Side-chain substitutions in a minibinder against an HTH luxR-type domain-containing protein

The target is an HTH luxR-type domain-containing protein, with the sequence: MSIMKRIADEFGLDHVTIMAAPTPHDLAIAPLVLESTLPQQFAREFDKHQFLRHCPILPKFANTVLPQTWHLGENGPSSSFFCPDKMHELMTRFGLLMGTIFPMNSVDTGRYFLRYDGQRPPLHQVELNELGMISLHAFDVYDRMRRAETAVPNILSARELEVLRWTAQGKTSIEIGQILSLSDHTVNAYMTNAIKKLDCVNRTQLVAKAIRLKLIN

The starting minibinder has the sequence: SATLESIKSLIEQAKSKLSKGEFNQEVIDILQQLYADIIEYPPDPALQDELDKIREIKEKFKDQNSEIAKRVKRLIFFAEFLLELKLIIAEEDS

The predicted pose of the binder on its target:
Amino acid sequence: MSIMKRIADEFGLDHVTIMAAPTPHDLAIAPLVLESTLPQQFAREFDKHQFLRHCPILPKFANTVLPQTWHLGENGPSSSFFCPDKMHELMTRFGLLMGTIFPMNSVDTGRYFLRYDGQRPPLHQVELNELGMISLHAFDVYDRMRRAETAVPNILSARELEVLRWTAQGKTSIEIGQILSLSDHTVNAYMTNAIKKLDCVNRTQLVAKAIRLKLIN
Amino acid sequence: SATLESIKSLIEQAKSKLSKGEFNQEVIDILQQLYADIIEYPPDPALQDELDKIREIKEKFKDQNSEIAKRVKRLIFFAEFLLELKLIIAEEDS
Repeated sequence: MSIMKRIADEFGLDHVTIMAAPTPHDLAIAPLVLESTLPQQFAREFDKHQFLRHCPILPKFANTVLPQTWHLGENGPSSSFFCPDKMHELMTRFGLLMGTIFPMNSVDTGRYFLRYDGQRPPLHQVELNELGMISLHAFDVYDRMRRAETAVPNILSARELEVLRWTAQGKTSIEIGQILSLSDHTVNAYMTNAIKKLDCVNRTQLVAKAIRLKLIN
Repeated sequence: SATLESIKSLIEQAKSKLSKGEFNQEVIDILQQLYADIIEYPPDPALQDELDKIREIKEKFKDQNSEIAKRVKRLIFFAEFLLELKLIIAEEDS
């Protein structure tokens, strides 16, 4: 986060947020935020009133991958940023008078937004281009570090990984035992250890988490 | 192609010209080439010395406020920032 904040400071922007890109099914922003300089109270109030569905900028990303800038201005049906009065008040109270959202893709295909928010005059095109390119470099390093932290190569043993791979293919413990020349009791012991090591509650959650962590498939 | 020697040379050229008060297009061109060379050059702990030099330049000229000086300072910030990113990767890979 500190490297992104330095970019924000250089461009006179008060806040930076890294978040998963919202889908049409998302109802709240707080679960999507990975890191932010905004107080947590902002996301809590935003989500309490369900303002995500009223954001006028997010629908634009259905048709473009280019950065989208916005300016709060006077609220009304003809404004460039029309939203509920309570949303406008919340954004004003937290100093979110303008901003820019950069769509960012991880090499693992995850989609993210890098947002800058502040109170400065609108960014000129030259500034937007510079901000975009330096932010892309910073996101690349952030994403490299994030992926390295989630890819822990020794968290599961070789046997645990073998058992997990066959489980993800729908094999029963008896079938896995036949494949690996192990008793089903021994297969279940490996499964239990893998569940514990990944801090899961059952094998369904284990398989889902292992796929998210790129331990299998 | 970008080498550690080319990065060192560009930093020294920028430092020399700025020390003579030359806030002009020649320094901007040097800093833009430095930007490109840092991007191309792989992560390398030896870049720490170059980062230290850039930080000295940044501090020395922080009070220059003409329009061209603001652009020069922006490019100095970019060089500093990109060097820091390379060093972060170098530390992770070690």

All structures and effects on binding described here are a model's predictions, plausible perhaps, but never measured.

The first variant, Ile89Leu in binder helix 4, is predicted to leave binding essentially unchanged. Leucine lies against the target's Val141 and Arg144 just as isoleucine does, so this site seems to accept either branching pattern. The starting design remains the parent, the best design so far, on which each new variant is built.

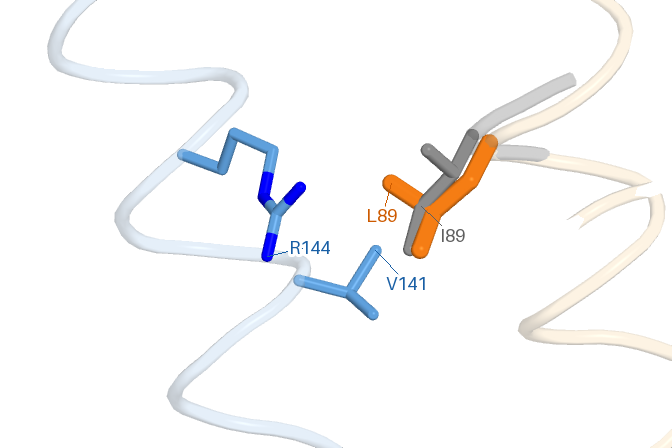
Ile89Leu beside target Val141 and Arg144, with the old side chain in gray, the new one in orange and target residues in blue. Here and below, any dashes link polar atoms that lie close in one sampled model; a bond that most other predictions lack is treated as absent in the text.

Arg74Pro, also in helix 4, is predicted to diminish binding sharply. The arginine rests against target Glu10 and Phe11 and forms salt bridges with Glu10 and Glu130. The variant cannot be placed reliably on the target, but proline removes the positive charge and, lacking a backbone amide hydrogen, probably disturbs the helix too.

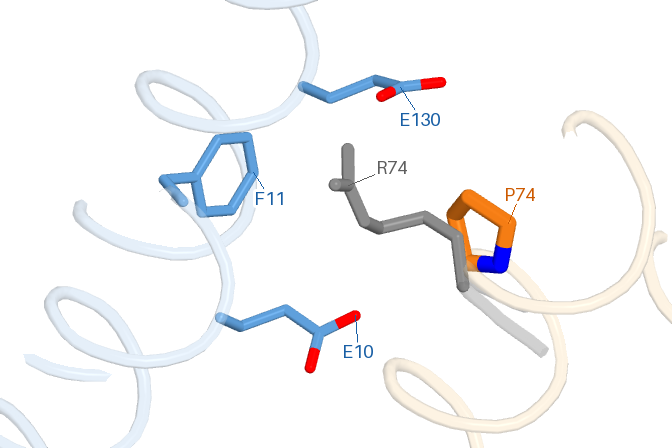
Arg74Pro with target Glu10, Phe11 and Glu130.

In helix 3, Lys58Asp greatly diminishes predicted binding. The lysine sits near the target's Arg6, so reversing its charge might seem helpful, yet aspartate finds no lasting partner. Meanwhile, the salt bridges from binder Arg74 to target Glu10 and from binder Glu80 to target Arg6 disappear. Although Arg74 gains one to target Glu127, the rearranged charge network may be less favorable.

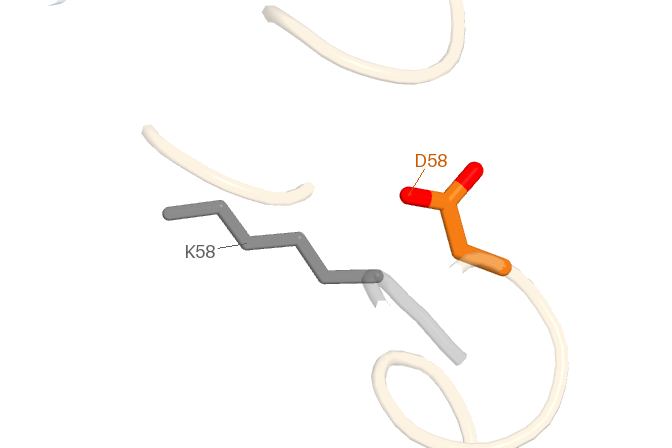
Lys58Asp, with the old binder laid onto the new pose and no target residue close enough to draw.

The helix 4 pair Ile88Met/Ile89Asp is predicted to diminish binding. Met88 settles against target Ile3 and Met145, which isoleucine only grazes, while Asp89 trades nonpolar contact with target Val141 and Arg144 for a salt bridge to Arg144. Uncovering Val141 may outweigh these gains, though neither substitution is tested alone.

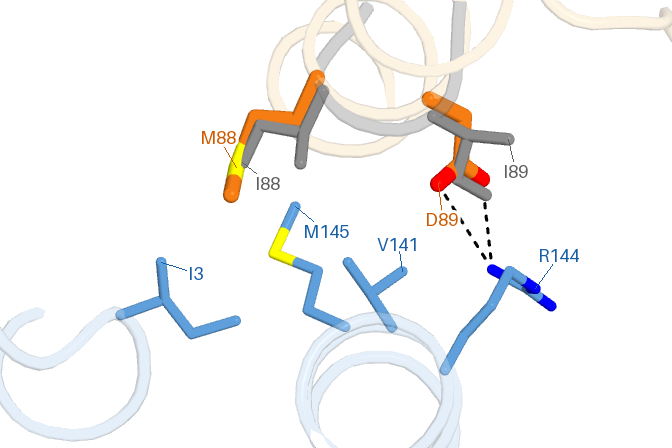
Ile88Met/Ile89Asp with target Ile3, Val141, Arg144 and Met145.

With Tyr35Gln in helix 2, predicted binding stays about the same. Tyrosine only brushes the target's Met133 and His137, and glutamine makes no persistent contact, suggesting that the ring contributes little.

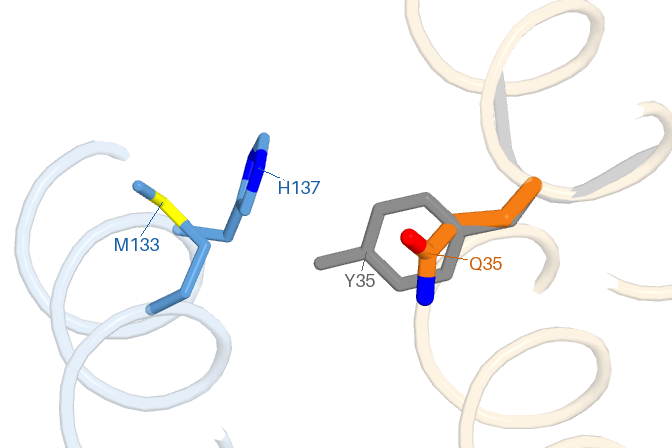
Tyr35Gln with target Met133 and His137.

Phe77His in helix 4 is expected to diminish binding substantially. Phenylalanine lies against target Arg6 and Glu10, whereas histidine keeps only Glu10, to which it forms a hydrogen bond. Charged side chains have nonpolar stems, and a hydrophobic ring may cover these better than a smaller, polar one. Nearby packing also shifts, with binder Phe78 losing target Ile134.

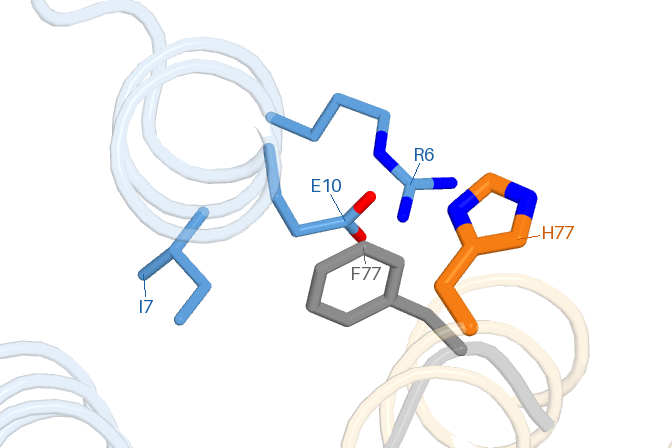
Phe77His with target Arg6, Ile7 and Glu10.

Near the end of helix 4, Glu92Met is predicted to boost binding. Glutamate touches target Met145, and methionine extends that contact to Arg144. A flexible, uncharged side chain plausibly suits the surface formed by a methionine and an arginine stem. Farther away, binder Arg74 exchanges its salt bridge with target Glu130 for one with Glu127. This variant becomes the parent.

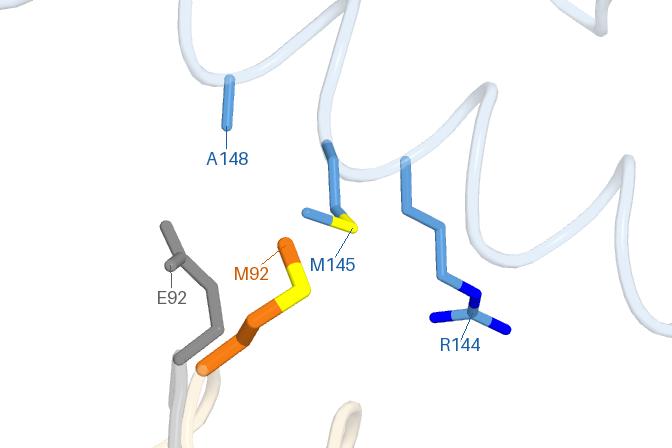
Glu92Met with target Arg144, Met145 and Ala148.

Phe81Ile, in the middle of helix 4, boosts predicted binding further. The ring reaches target Ile3, Arg6, Ile7, Ile134 and Ala138, while isoleucine keeps just Ile3 and Ile134. However, binder Phe77 now settles onto target Arg6 and Ile7, and binder Arg74 regains its bridge to Glu130. The smaller hydrophobic residue may let its neighbors fit more closely, and it is carried forward with Met92.

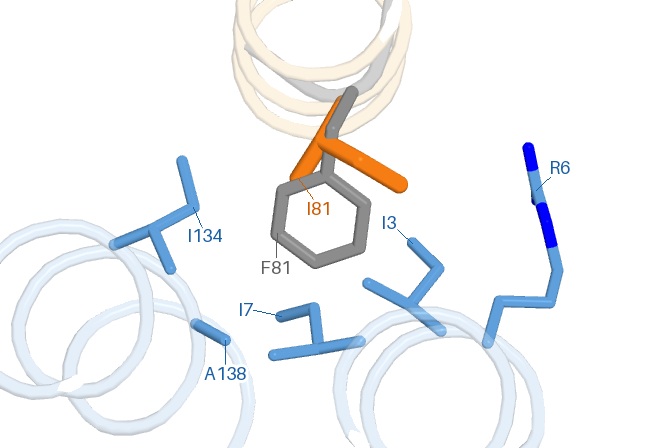
Phe81Ile with target Ile3, Arg6, Ile7, Ile134 and Ala138.

Tyr35Lys makes no appreciable difference to predicted binding. Tyrosine's glancing contacts with target Met133, Ile134 and His137 vanish, and lysine finds no stable replacement. As with glutamine, the position behaves as a tolerant edge of the interface, and the parent is kept.

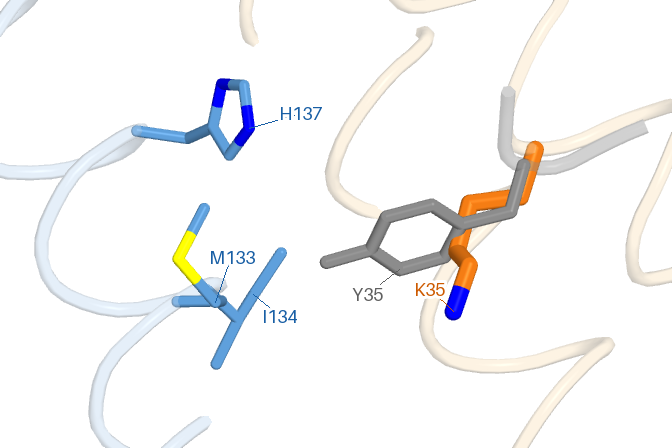
Tyr35Lys with target Met133, Ile134 and His137.

Ile81Asn is predicted to diminish binding severely. Asparagine forms a hydrogen bond to target Arg6 but gives up the packing against Ile3 and Ile134. An amide sheds water at a cost when it enters a hydrophobic patch, and the new bond probably cannot repay it. Binder Arg74 also loses its bonds to the target's Glu10 backbone and Glu127 side chain.

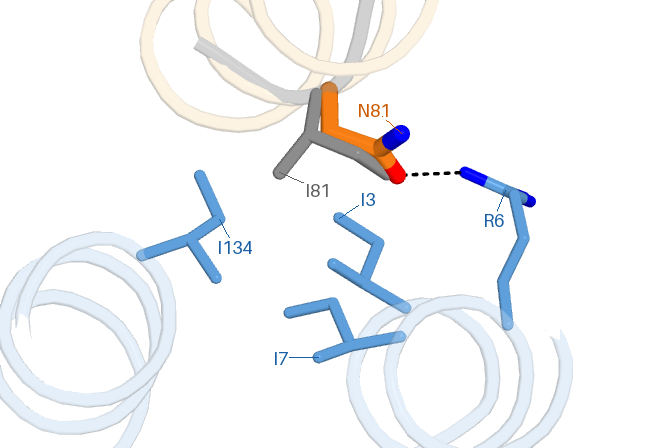
Ile81Asn with target Ile3, Arg6, Ile7 and Ile134.

Combining two helix 4 substitutions, Phe77Gln/Leu85Phe greatly diminishes modelled binding. Gln77 retains target Glu10 but lets go of Arg6 and Ile7, while Phe85 meets the same target residues as leucine: Ile3, His137, Ala138 and Val141. The lost cover at position 77 recalls the histidine variant, although crowding by the larger residue at 85 could also contribute.

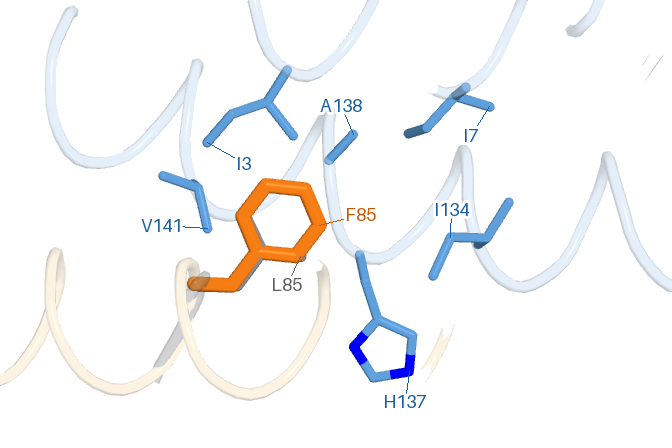
Leu85Phe with target Ile3, Ile7, Ile134, His137, Ala138 and Val141.

Phe78Ile in helix 4 leaves predicted binding about level and is not adopted. Isoleucine keeps target Glu130 and Ile134 but no longer reaches Phe11. Nearby, binder Leu82 loses target Ile134 while binder Ile81 gains target Ile7, so small losses and gains may cancel.

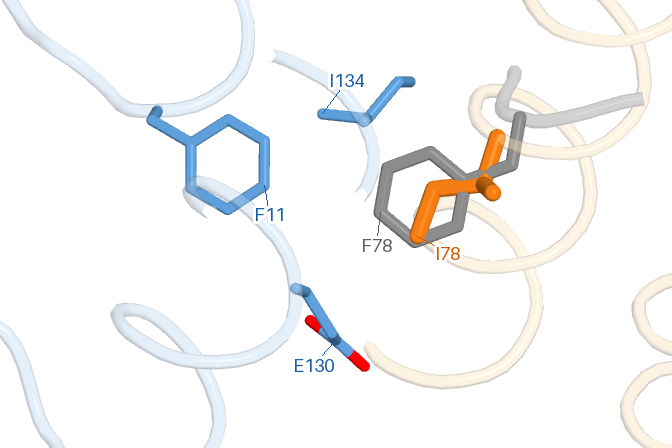
Phe78Ile with target Phe11, Glu130 and Ile134.

Tyr35Lys/Phe78Leu is predicted to boost binding. Leu78 preserves the ring's contacts with target Phe11, Glu130 and Ile134, Lys35 lightly touches Glu130 and Met133, and binder Arg74 adds packing against target Glu10. Because Tyr35Lys alone is neutral in the same parent, the gain appears to need Leu78, either by itself or together with the lysine. Leucine branches farther from the backbone than isoleucine, which may help it reach Phe11. Both substitutions enter the parent.

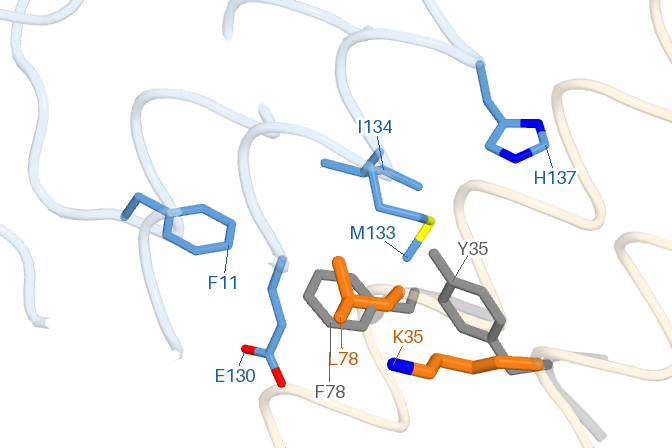
Tyr35Lys/Phe78Leu with target Phe11, Glu130, Met133, Ile134 and His137.

Shortening two helix 4 side chains with Ile81Val/Ile88Val has little predicted effect on binding. Val81 keeps target Ile134 and touches Ile7 in place of Ile3, while Val88 still meets target Val141. Both sites seem to tolerate a slightly smaller nonpolar group, and the parent stays as it is.

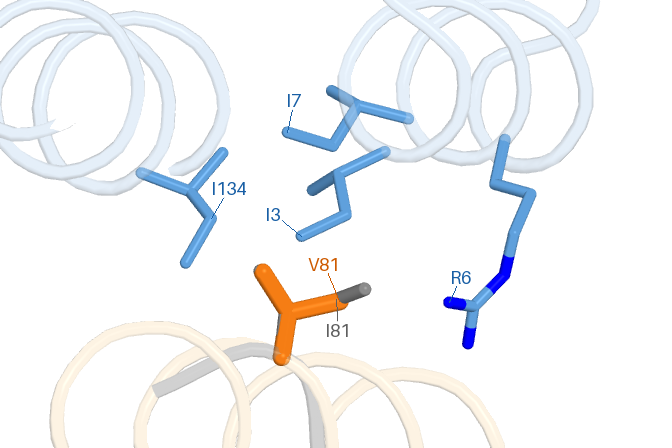
Ile81Val with target Ile3, Arg6, Ile7 and Ile134.

Leu83Val is likewise predicted to be neutral and is set aside. Although position 83 belongs to helix 4, neither side chain maintains contact with the target, so there is apparently little at the interface to gain or lose.

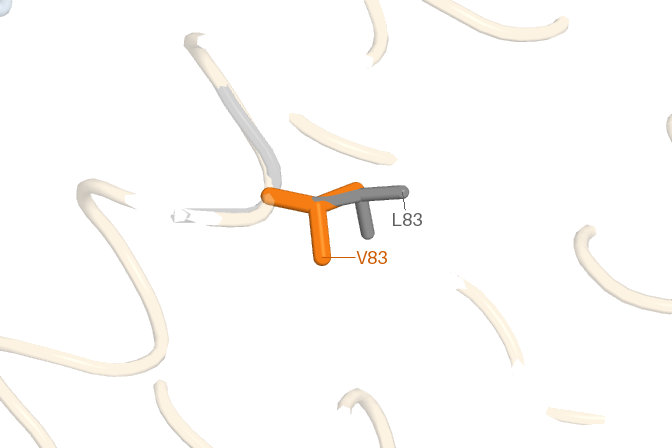
Leu83Val, with no target residue near enough to draw.

Phe77Arg is expected to diminish binding markedly. Arginine forms a salt bridge with target Glu10 but abandons the ring's contacts with Arg6 and Ile7. Even a further bridge, from binder Lys35 to target Glu130, does not compensate. As with histidine, a polar bond to Glu10 seems a poor exchange for nonpolar cover.

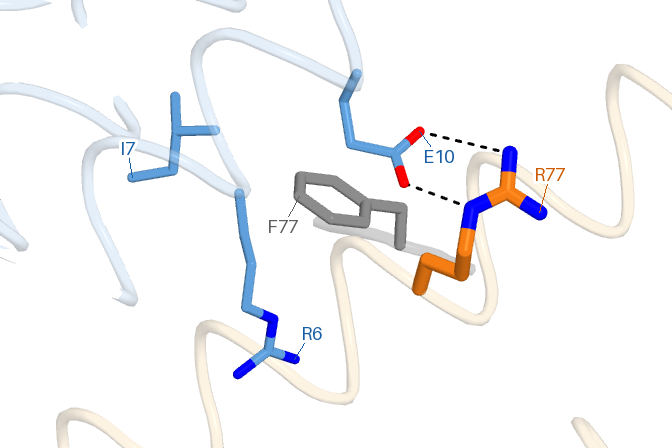
Phe77Arg with target Arg6, Ile7 and Glu10.

Phe77Trp/Leu82Asn, both in helix 4, strongly diminishes predicted binding. Tryptophan keeps target Ile7 and Glu10 and reaches Phe11 but loses Arg6, while Asn82 only skims the target's Ile134 and His137, which leucine covers. Binder Arg74 also loses its bonds to the Glu10 backbone and Glu127. The bulkier ring, the polar residue at 82, or both could be responsible.

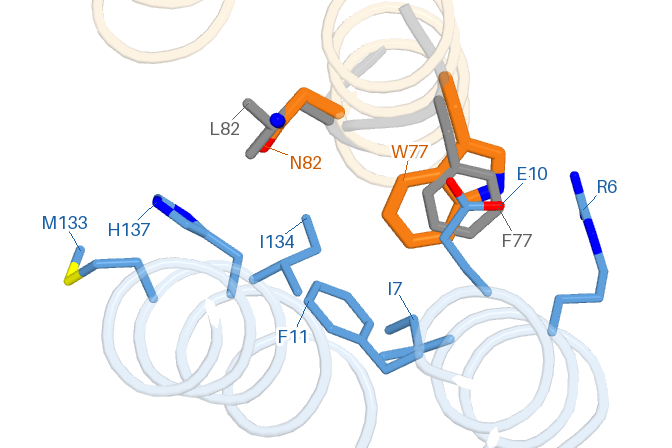
Phe77Trp/Leu82Asn with target Arg6, Ile7, Glu10, Phe11, Met133, Ile134 and His137.

The best design overall carries Tyr35Lys/Phe78Leu/Phe81Ile/Glu92Met and is predicted to bind far better than the starting design. Its sequence is: SATLESIKSLIEQAKSKLSKGEFNQEVIDILQQLKADIIEYPPDPALQDELDKIREIKEKFKDQNSEIAKRVKRLIFLAEILLELKLIIAEMDS

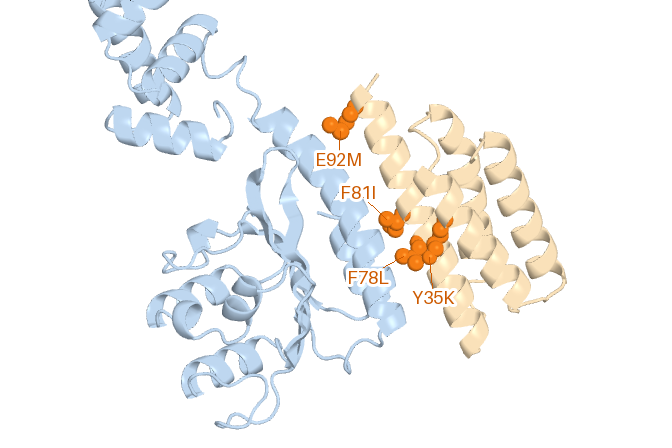
The final complex, with the target in pale blue, the binder in pale orange and the side chains that differ from the start as orange spheres.

For this target, the predictions favor a binder whose helix 4 lays a hydrophobic face across the target's helices, bordered by complementary charges. Binder Arg74 pairs with target Glu10 and Glu127, and binder Glu80 and Glu84 pair with target Arg6. Position 77 favors phenylalanine, which covers target Arg6, Ile7 and Glu10. Around target Ile134, moderately sized aliphatic residues fare well, with leucine at binder positions 78 and 82 and isoleucine, or perhaps valine, at 81. Binder Leu85, Ile88, Ile89 and Met92 continue the nonpolar face toward target Val141, Arg144 and Met145, while positions 35 and 83 appear tolerant.

The predictions disfavor proline at binder position 74, aspartate at 58, and polar replacements at 77 or 81. Above all, they argue against giving up hydrophobic packing to gain a hydrogen bond or salt bridge, even when a charged target residue lies within reach.